An arginine on an exposed strand is the landmark of this site on antibiotic biosynthesis monooxygenase from Pseudomonadota. It offers a binder both a main chain to pair with and a charged side chain, next to a hydrophobic patch on the neighbouring helices. The binder is a nanobody. All structures here are computed models, and the outcomes are predictions drawn from them rather than measurements.

Target: MRIAQLVIDPAQLAAYHAAVKEEMADSVRLEPGVLSIYSVAEKDHPNRLHFFEIYADDAAYRSHIASAHFQKYVKATQSMIMSRVLIETEPVQLSTQTGR

Starting nanobody: QVQLVESGGGPVEAGGSLRLSCAASGRTFFILGMAWFRQAPGKEREFLSVLFRDGDRPSIADSVKGRFTMSRDPAKITVYLQMNGLKPEDTAVYYCAATRSLFEGLPGDEIFYDDWGQGTQVTVSS

The predicted pose of the binder on its target:
Amino acid sequence: MRIAQLVIDPAQLAAYHAAVKEEMADSVRLEPGVLSIYSVAEKDHPNRLHFFEIYADDAAYRSHIASAHFQKYVKATQSMIMSRVLIETEPVQLSTQTGR
Amino acid sequence: QVQLVESGGGPVEAGGSLRLSCAASGRTFFILGMAWFRQAPGKEREFLSVLFRDGDRPSIADSVKGRFTMSRDPAKITVYLQMNGLKPEDTAVYYCAATRSLFEGLPGDEIFYDDWGQGTQVTVSS
């Protein structure tokens, strides 16, 4: 599992949302190794985004960052991102409600 | 804009040492880390080491651990790669890179580096 924490230029926030939504949709549609990917913004700081990313394994992660749709997203958003914190994690417990 | 200029490459005999330098200029305020990569002929670019602005110690790739060390000057706008015990397999173009990212884990993926130098050639003869 990986966590990303991004600070987005507030003036470009709407453009960033459009780019990241397209990339996240493409990731789930095109990559069976992208098991789950979520993004949320802090209520009091809407330009601070948190990503939770679950990959089948390290090879799936490497394939994801090498993908055309991810590289397109990086190129489109490079000037919009003020900083990134990228955290490699081990899951303690991942739970979801089946059949919702 | 950030400009990165590598220097200190050249030919060296096996078992020898080189010290590479990378000087950053321009809008350096946004740099959170500086790194060394290399690319051997016919191979993908390989992460070697990264040192973060607020960090005391570099992360070093296992492939060169014990032989290569990374450091910086007190102004933190110049980083160095000390390469000891050089082997013919170390022949490559060595690149300096800068990032606006902080990494936890293995921070070697080149896509997260925002600015790159033109590279300096290191050639290790047997």

Numbering is sequential along each chain and follows no antibody scheme. The nanobody's CDR3 loop pairs backbone to backbone with target R84, L86 and E88, while its D109, I111 and F112 lie against the helices. Each mutant is made from, and compared with, the best design so far, called the reference.

## R100I, F112L, D114L

Binder R100 hydrogen-bonds to the backbone of target Q78, I81 and R84, F112 rests on target F70 and L86, and D114 forms a salt bridge with target R84. With all three made aliphatic, the mutant is predicted to bind more weakly. No reliable pose emerges; lost polar bonds and reduced aromatic packing are both plausible causes.

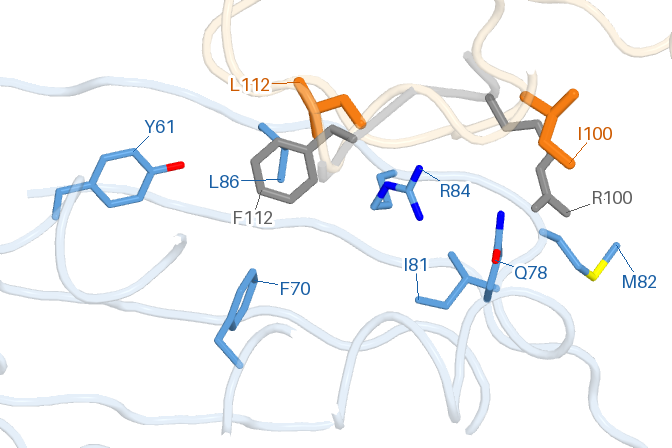
R100I and F112L overlaid on the reference pose, with old side chains gray, new ones orange and target residues, including F70, Q78 and R84, blue. Here and below, any dashes link polar atoms that lie close in one sampled model; the text counts only contacts that most of the models share.

## L32F, I111S, D114E

Binder L32 grazes target S83, I111 lies against target F70, Q71 and V74, and D114 pairs with target R84. The substitutions weaken the modelled interaction and leave the pose uncertain. Since glutamate keeps the charge, a small polar serine on a hydrophobic patch is the readiest suspect.

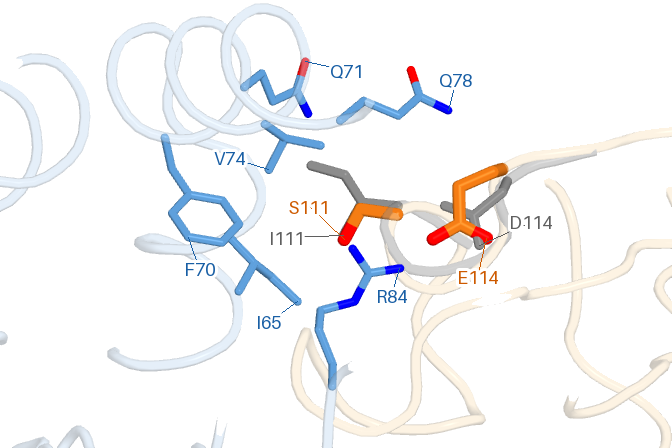
I111S and D114E overlaid on the reference pose near target F70, V74 and R84.

## L102Y, F103L, G105V

Binder L102 pairs with the target strand and covers its V85, F103 leans on target L86, and G105 brushes target E88. This mutant underperforms in silico, without a dependable pose. Reshaping the strand contacts or restricting a flexible glycine could each disturb the pairing.

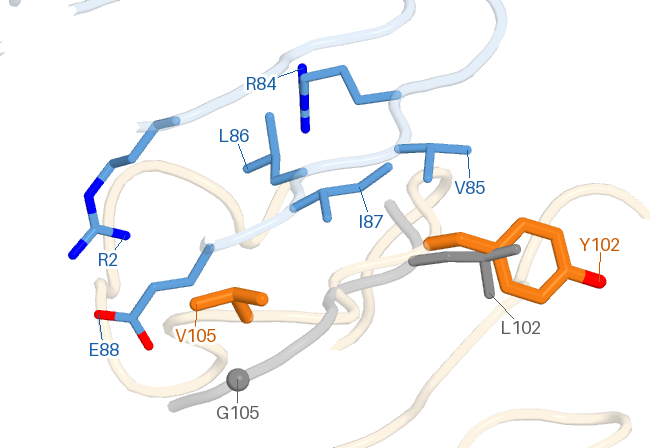
L102Y and G105V overlaid on the reference pose near target V85, I87 and E88.

## T99L, L102Y, D114S

Binder T99 skims target R84, L102 sits on target V85, and D114 supplies the salt bridge. The result is a predicted loss. The new contacts cannot be placed, so added bulk beside the strand and the missing charge both remain candidates.

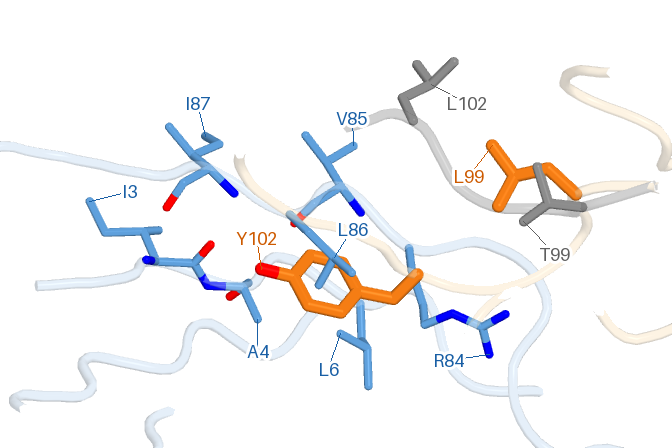
L102Y and T99L overlaid on the reference pose near target R84, V85 and I87.

## L106A

Binder L106 makes only glancing contact with target R62 and E88. The alanine mutant is predicted to bind more tightly and becomes the reference. A106 still brushes target E88, and binder F112 loses a backbone hydrogen bond to target R84. These contacts do not explain the gain, though a leucine may have little to offer between charged residues.

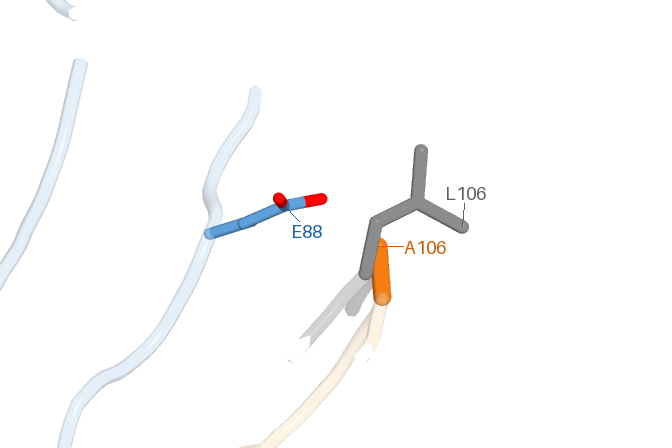
L106A beside target E88.

## L32V, I111G, F112L

Binder L32 lies at the rim by target S83, while I111 and F112 together cover target I65, F70, Q71, V74 and L86. Shrinking all three brings a large predicted loss. No credible pose remains, probably because so much hydrophobic packing is removed.

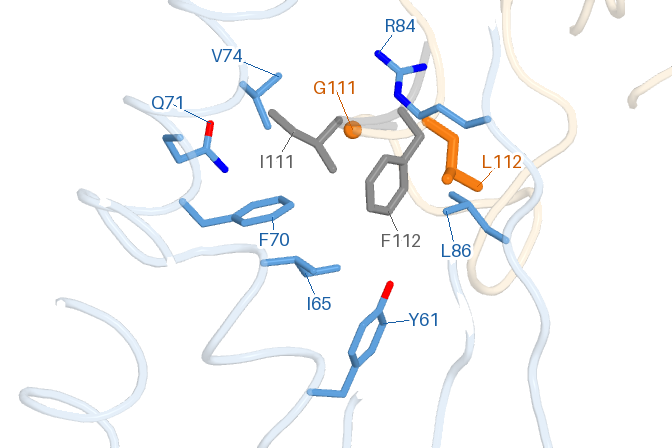
F112L and I111G overlaid on the reference pose near target I65, F70 and V74.

## E104V, D109Y, I111F

Binder E104 pairs with the backbone of target L86 and E88 and lies over I87, D109 meets target I65, and I111 contacts the helix bearing target F70. The modelled interaction gets much weaker, and the placement is doubtful. Two new aromatic rings may crowd the helices, although neither is tested alone.

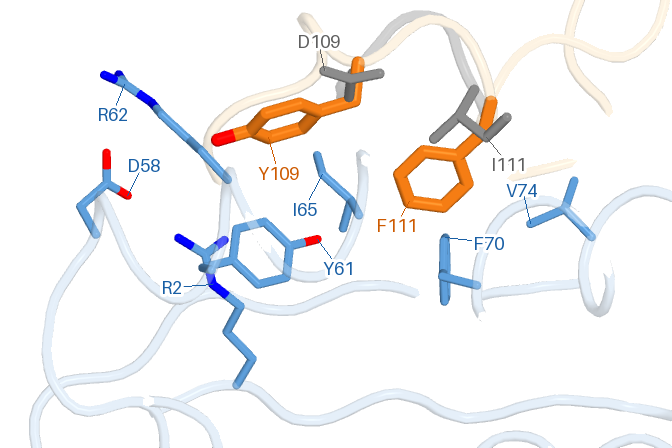
I111F and D109Y near target R62, I65, F70 and V74.

## A106N, D114T, D115E

Binder A106 and D115 lightly touch target E88 and Q78, respectively; D114 has a backbone hydrogen bond to target Q78 as well as its salt bridge. The substitutions are predicted to impair binding severely. With no trustworthy pose, one possibility is that branched threonine distorts the end of the loop.

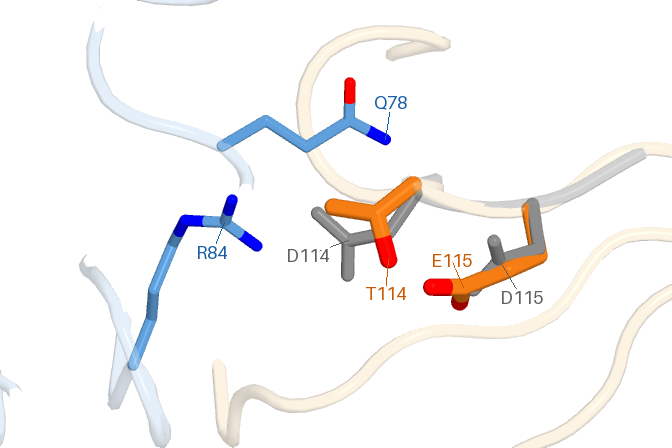
D114T and D115E overlaid on the reference pose near target Q78 and R84.

## E104K

Binder E104 holds the target strand through its backbone and rests on target I87. Reversing its charge causes a large predicted loss and leaves the pose unresolved. Lysine could make the same backbone bonds, so the trouble may lie in the charge balance of this particular reference.

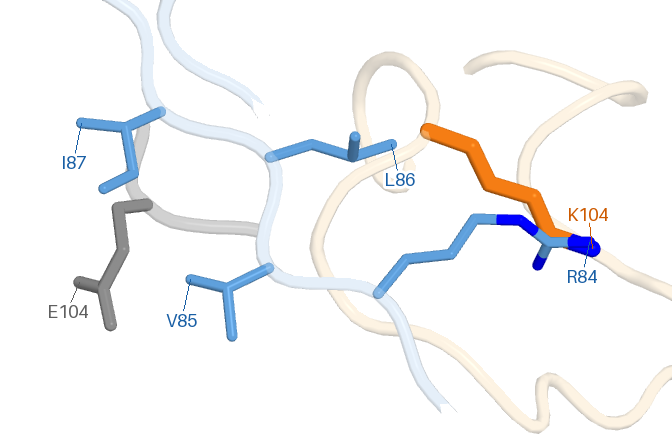
E104K overlaid on the reference pose near target V85, L86 and I87.

## S101T, A106L, D109E

Binder S101 hydrogen-bonds to target R84, A106 grazes target E88, and D109 contacts target I65. Predicted binding is about unchanged, and the reference stays. T101 keeps the hydrogen bond and adds packing against target R84 and L86, while L106 gains a backbone bond to target E88. Binder D114 loses its salt bridge, so the effects may cancel.

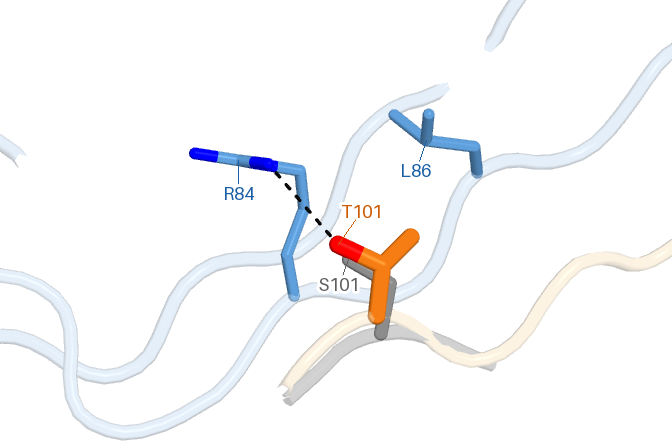
S101T beside target R84 and L86.

## E104R

Arginine replaces binder E104, the glutamate over target I87. The mutant is predicted to bind far more weakly and has no settled pose. The parallel with lysine suggests that, in this background, exchanging a negative charge for a positive one matters more than side-chain shape.

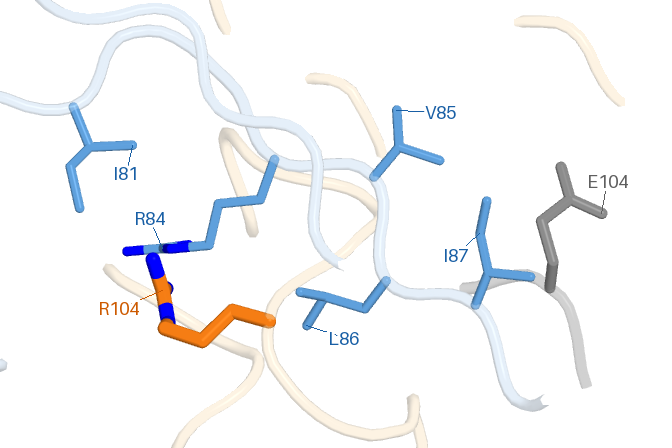
E104R overlaid on the reference pose near target R84, V85 and I87.

## F30P, S101Y, F112L

Binder F30 brushes target M82, S101 bonds to target R84, and F112 nestles among target I65, F70 and L86. This combination underperforms badly in silico, and its contacts are uncertain. Tyrosine may be too large beside the strand, leucine may underfill the patch, or proline may reshape CDR1.

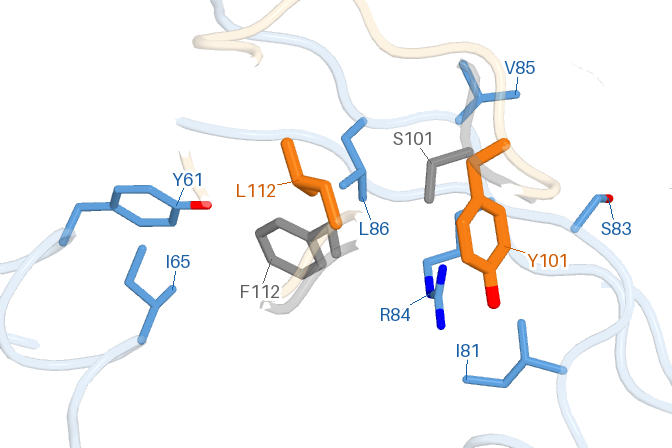
S101Y and F112L overlaid on the reference pose near target I65, R84 and L86.

## F112Y

A single hydroxyl is added to binder F112, the ring lying against target I65, F70 and L86. A large predicted loss follows, with no reliable pose. The likely reason is that this nonpolar recess lacks either room or a hydrogen-bonding partner for the hydroxyl.

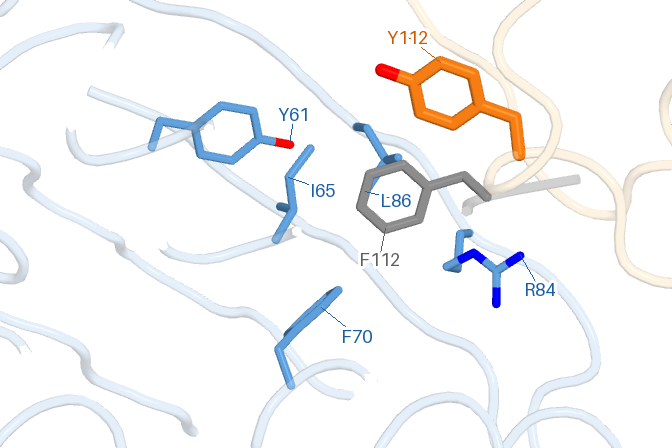
F112Y among target Y61, I65, F70 and L86.

## R100K, S101D, L102V

Binder R100 bonds to the target backbone and touches target M82, but lies close to the like charge of target R84. Binder S101 bonds to that arginine, and L102 covers target V85. The modelled interaction becomes far weaker, and the pose is poorly defined. Aspartate, a poor strand former, or branched valine may upset the loop's geometry.

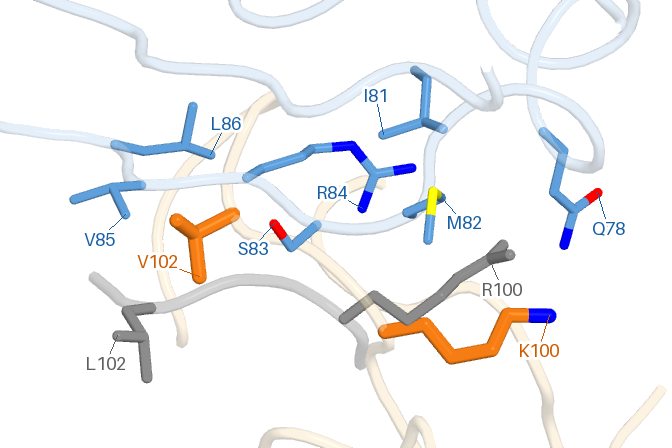
R100K and L102V overlaid on the reference pose near target Q78, R84 and V85.

## R100K, S101T, L102E

The same binder residues change, along the stretch from target Q78 to V85. This mutant outperforms the reference in silico and replaces it. K100 keeps the backbone bonds and rests on target I81 without the close like-charge contact. T101 bonds to target R84 and packs against it and L86, and E102 preserves the strand pairing. Less repulsion and better packing may outweigh the loss of binder D114's salt bridge, but no substitution can be credited alone.

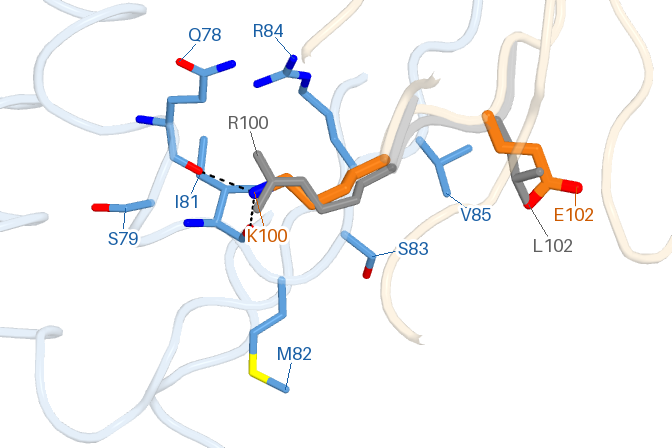
R100K and L102E near target Q78, I81, R84 and V85.

## F30R, L32S, F52R

In CDR1, binder F30 and L32 skim target M82 and S83; F52 in CDR2 has no steady partner. Making them polar yields a predicted gain, and all three substitutions are carried forward. R30 only grazes target I81 and M82, and the other two make no lasting contact. Binder K100 loses its backbone pairing with target R84, and F112 its packing there. The contacts leave the improvement unexplained.

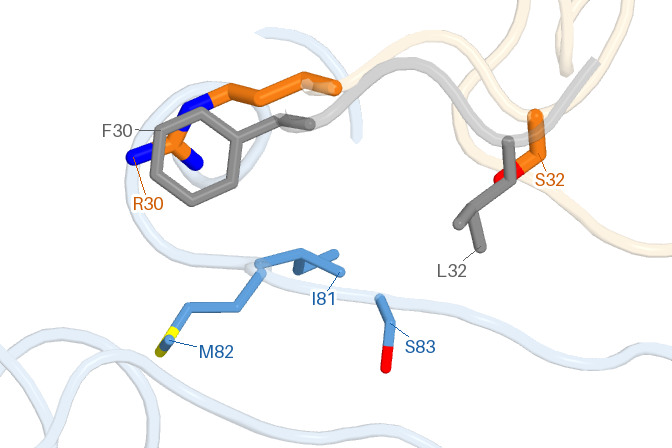
F30R and L32S near target I81, M82 and S83.

## G55S, D56S, E104K

Binder G55 and D56 have no steady target contact, while E104 still lies over target I87. Predicted binding holds roughly level, so the reference is kept. K104 retains the backbone pairing and lies across target V85 and I87. Lysine's earlier penalty thus depends on context; perhaps binder E102 now supplies the negative charge, though other substitutions could contribute.

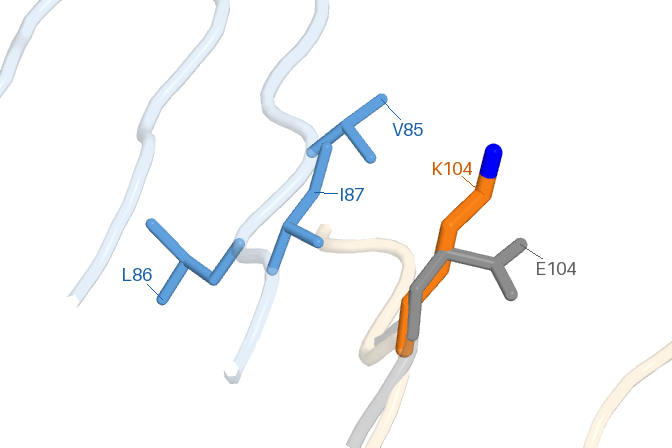
E104K beside target V85, L86 and I87.

## T101R, E102D, I111T

Binder T101 fits against target R84 and L86, E102 against target V85, and I111 against target I65, F70 and V74. The substitutions are predicted to impair binding greatly, and no convincing pose is found. An arginine facing target R84, a shorter acid on the strand and a hydroxyl on the hydrophobic patch could all contribute.

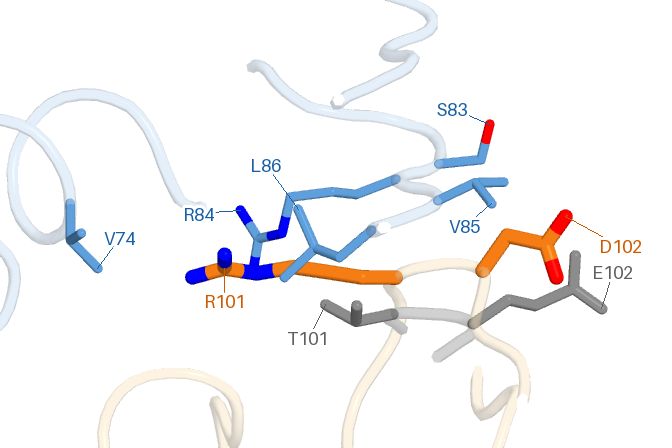
E102D and T101R overlaid on the reference pose near target R84, V85 and L86.

## The resulting design

The best design is the F30R, L32S, F52R mutant, which also carries R100K, S101T, L102E and L106A. It is predicted to bind far more tightly than the starting nanobody, and its interface is modelled with moderate confidence.

Final nanobody: QVQLVESGGGPVEAGGSLRLSCAASGRTFRISGMAWFRQAPGKEREFLSVLRRDGDRPSIADSVKGRFTMSRDPAKITVYLQMNGLKPEDTAVYYCAATKTEFEGAPGDEIFYDDWGQGTQVTVSS

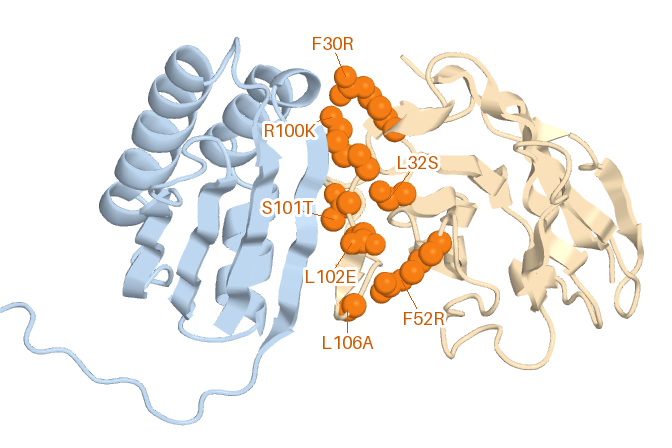
The final complex, with the target pale blue, the binder pale orange and side chains that differ from the start as orange spheres.

## What the target wants

The predictions favor a CDR3 whose positions 102 and 104 pair with the backbone of target R84, L86 and E88. Glutamate suits both positions, with binder F103 between them resting on target L86. Lysine at 100 reaches the backbone of target Q78 and I81, and a small hydroxyl residue at 101 engages target R84. Binder D114 is retained, although its salt bridge appears dispensable.

On the helices, the models prefer isoleucine at 111 and phenylalanine at 112 around target F70, with binder D109 bridging to target R62. Alanine is favored at 106, as are polar residues, taken together, at 30, 32 and 52.

The clearest things to avoid are tyrosine at 112 and, depending on the surrounding sequence, a positive charge at 104. Other replacements at 111, 112 or 114, bulky or charged residues at 101, and tyrosine, valine or aspartate at 102 also accompany predicted losses, but are tested only in combination.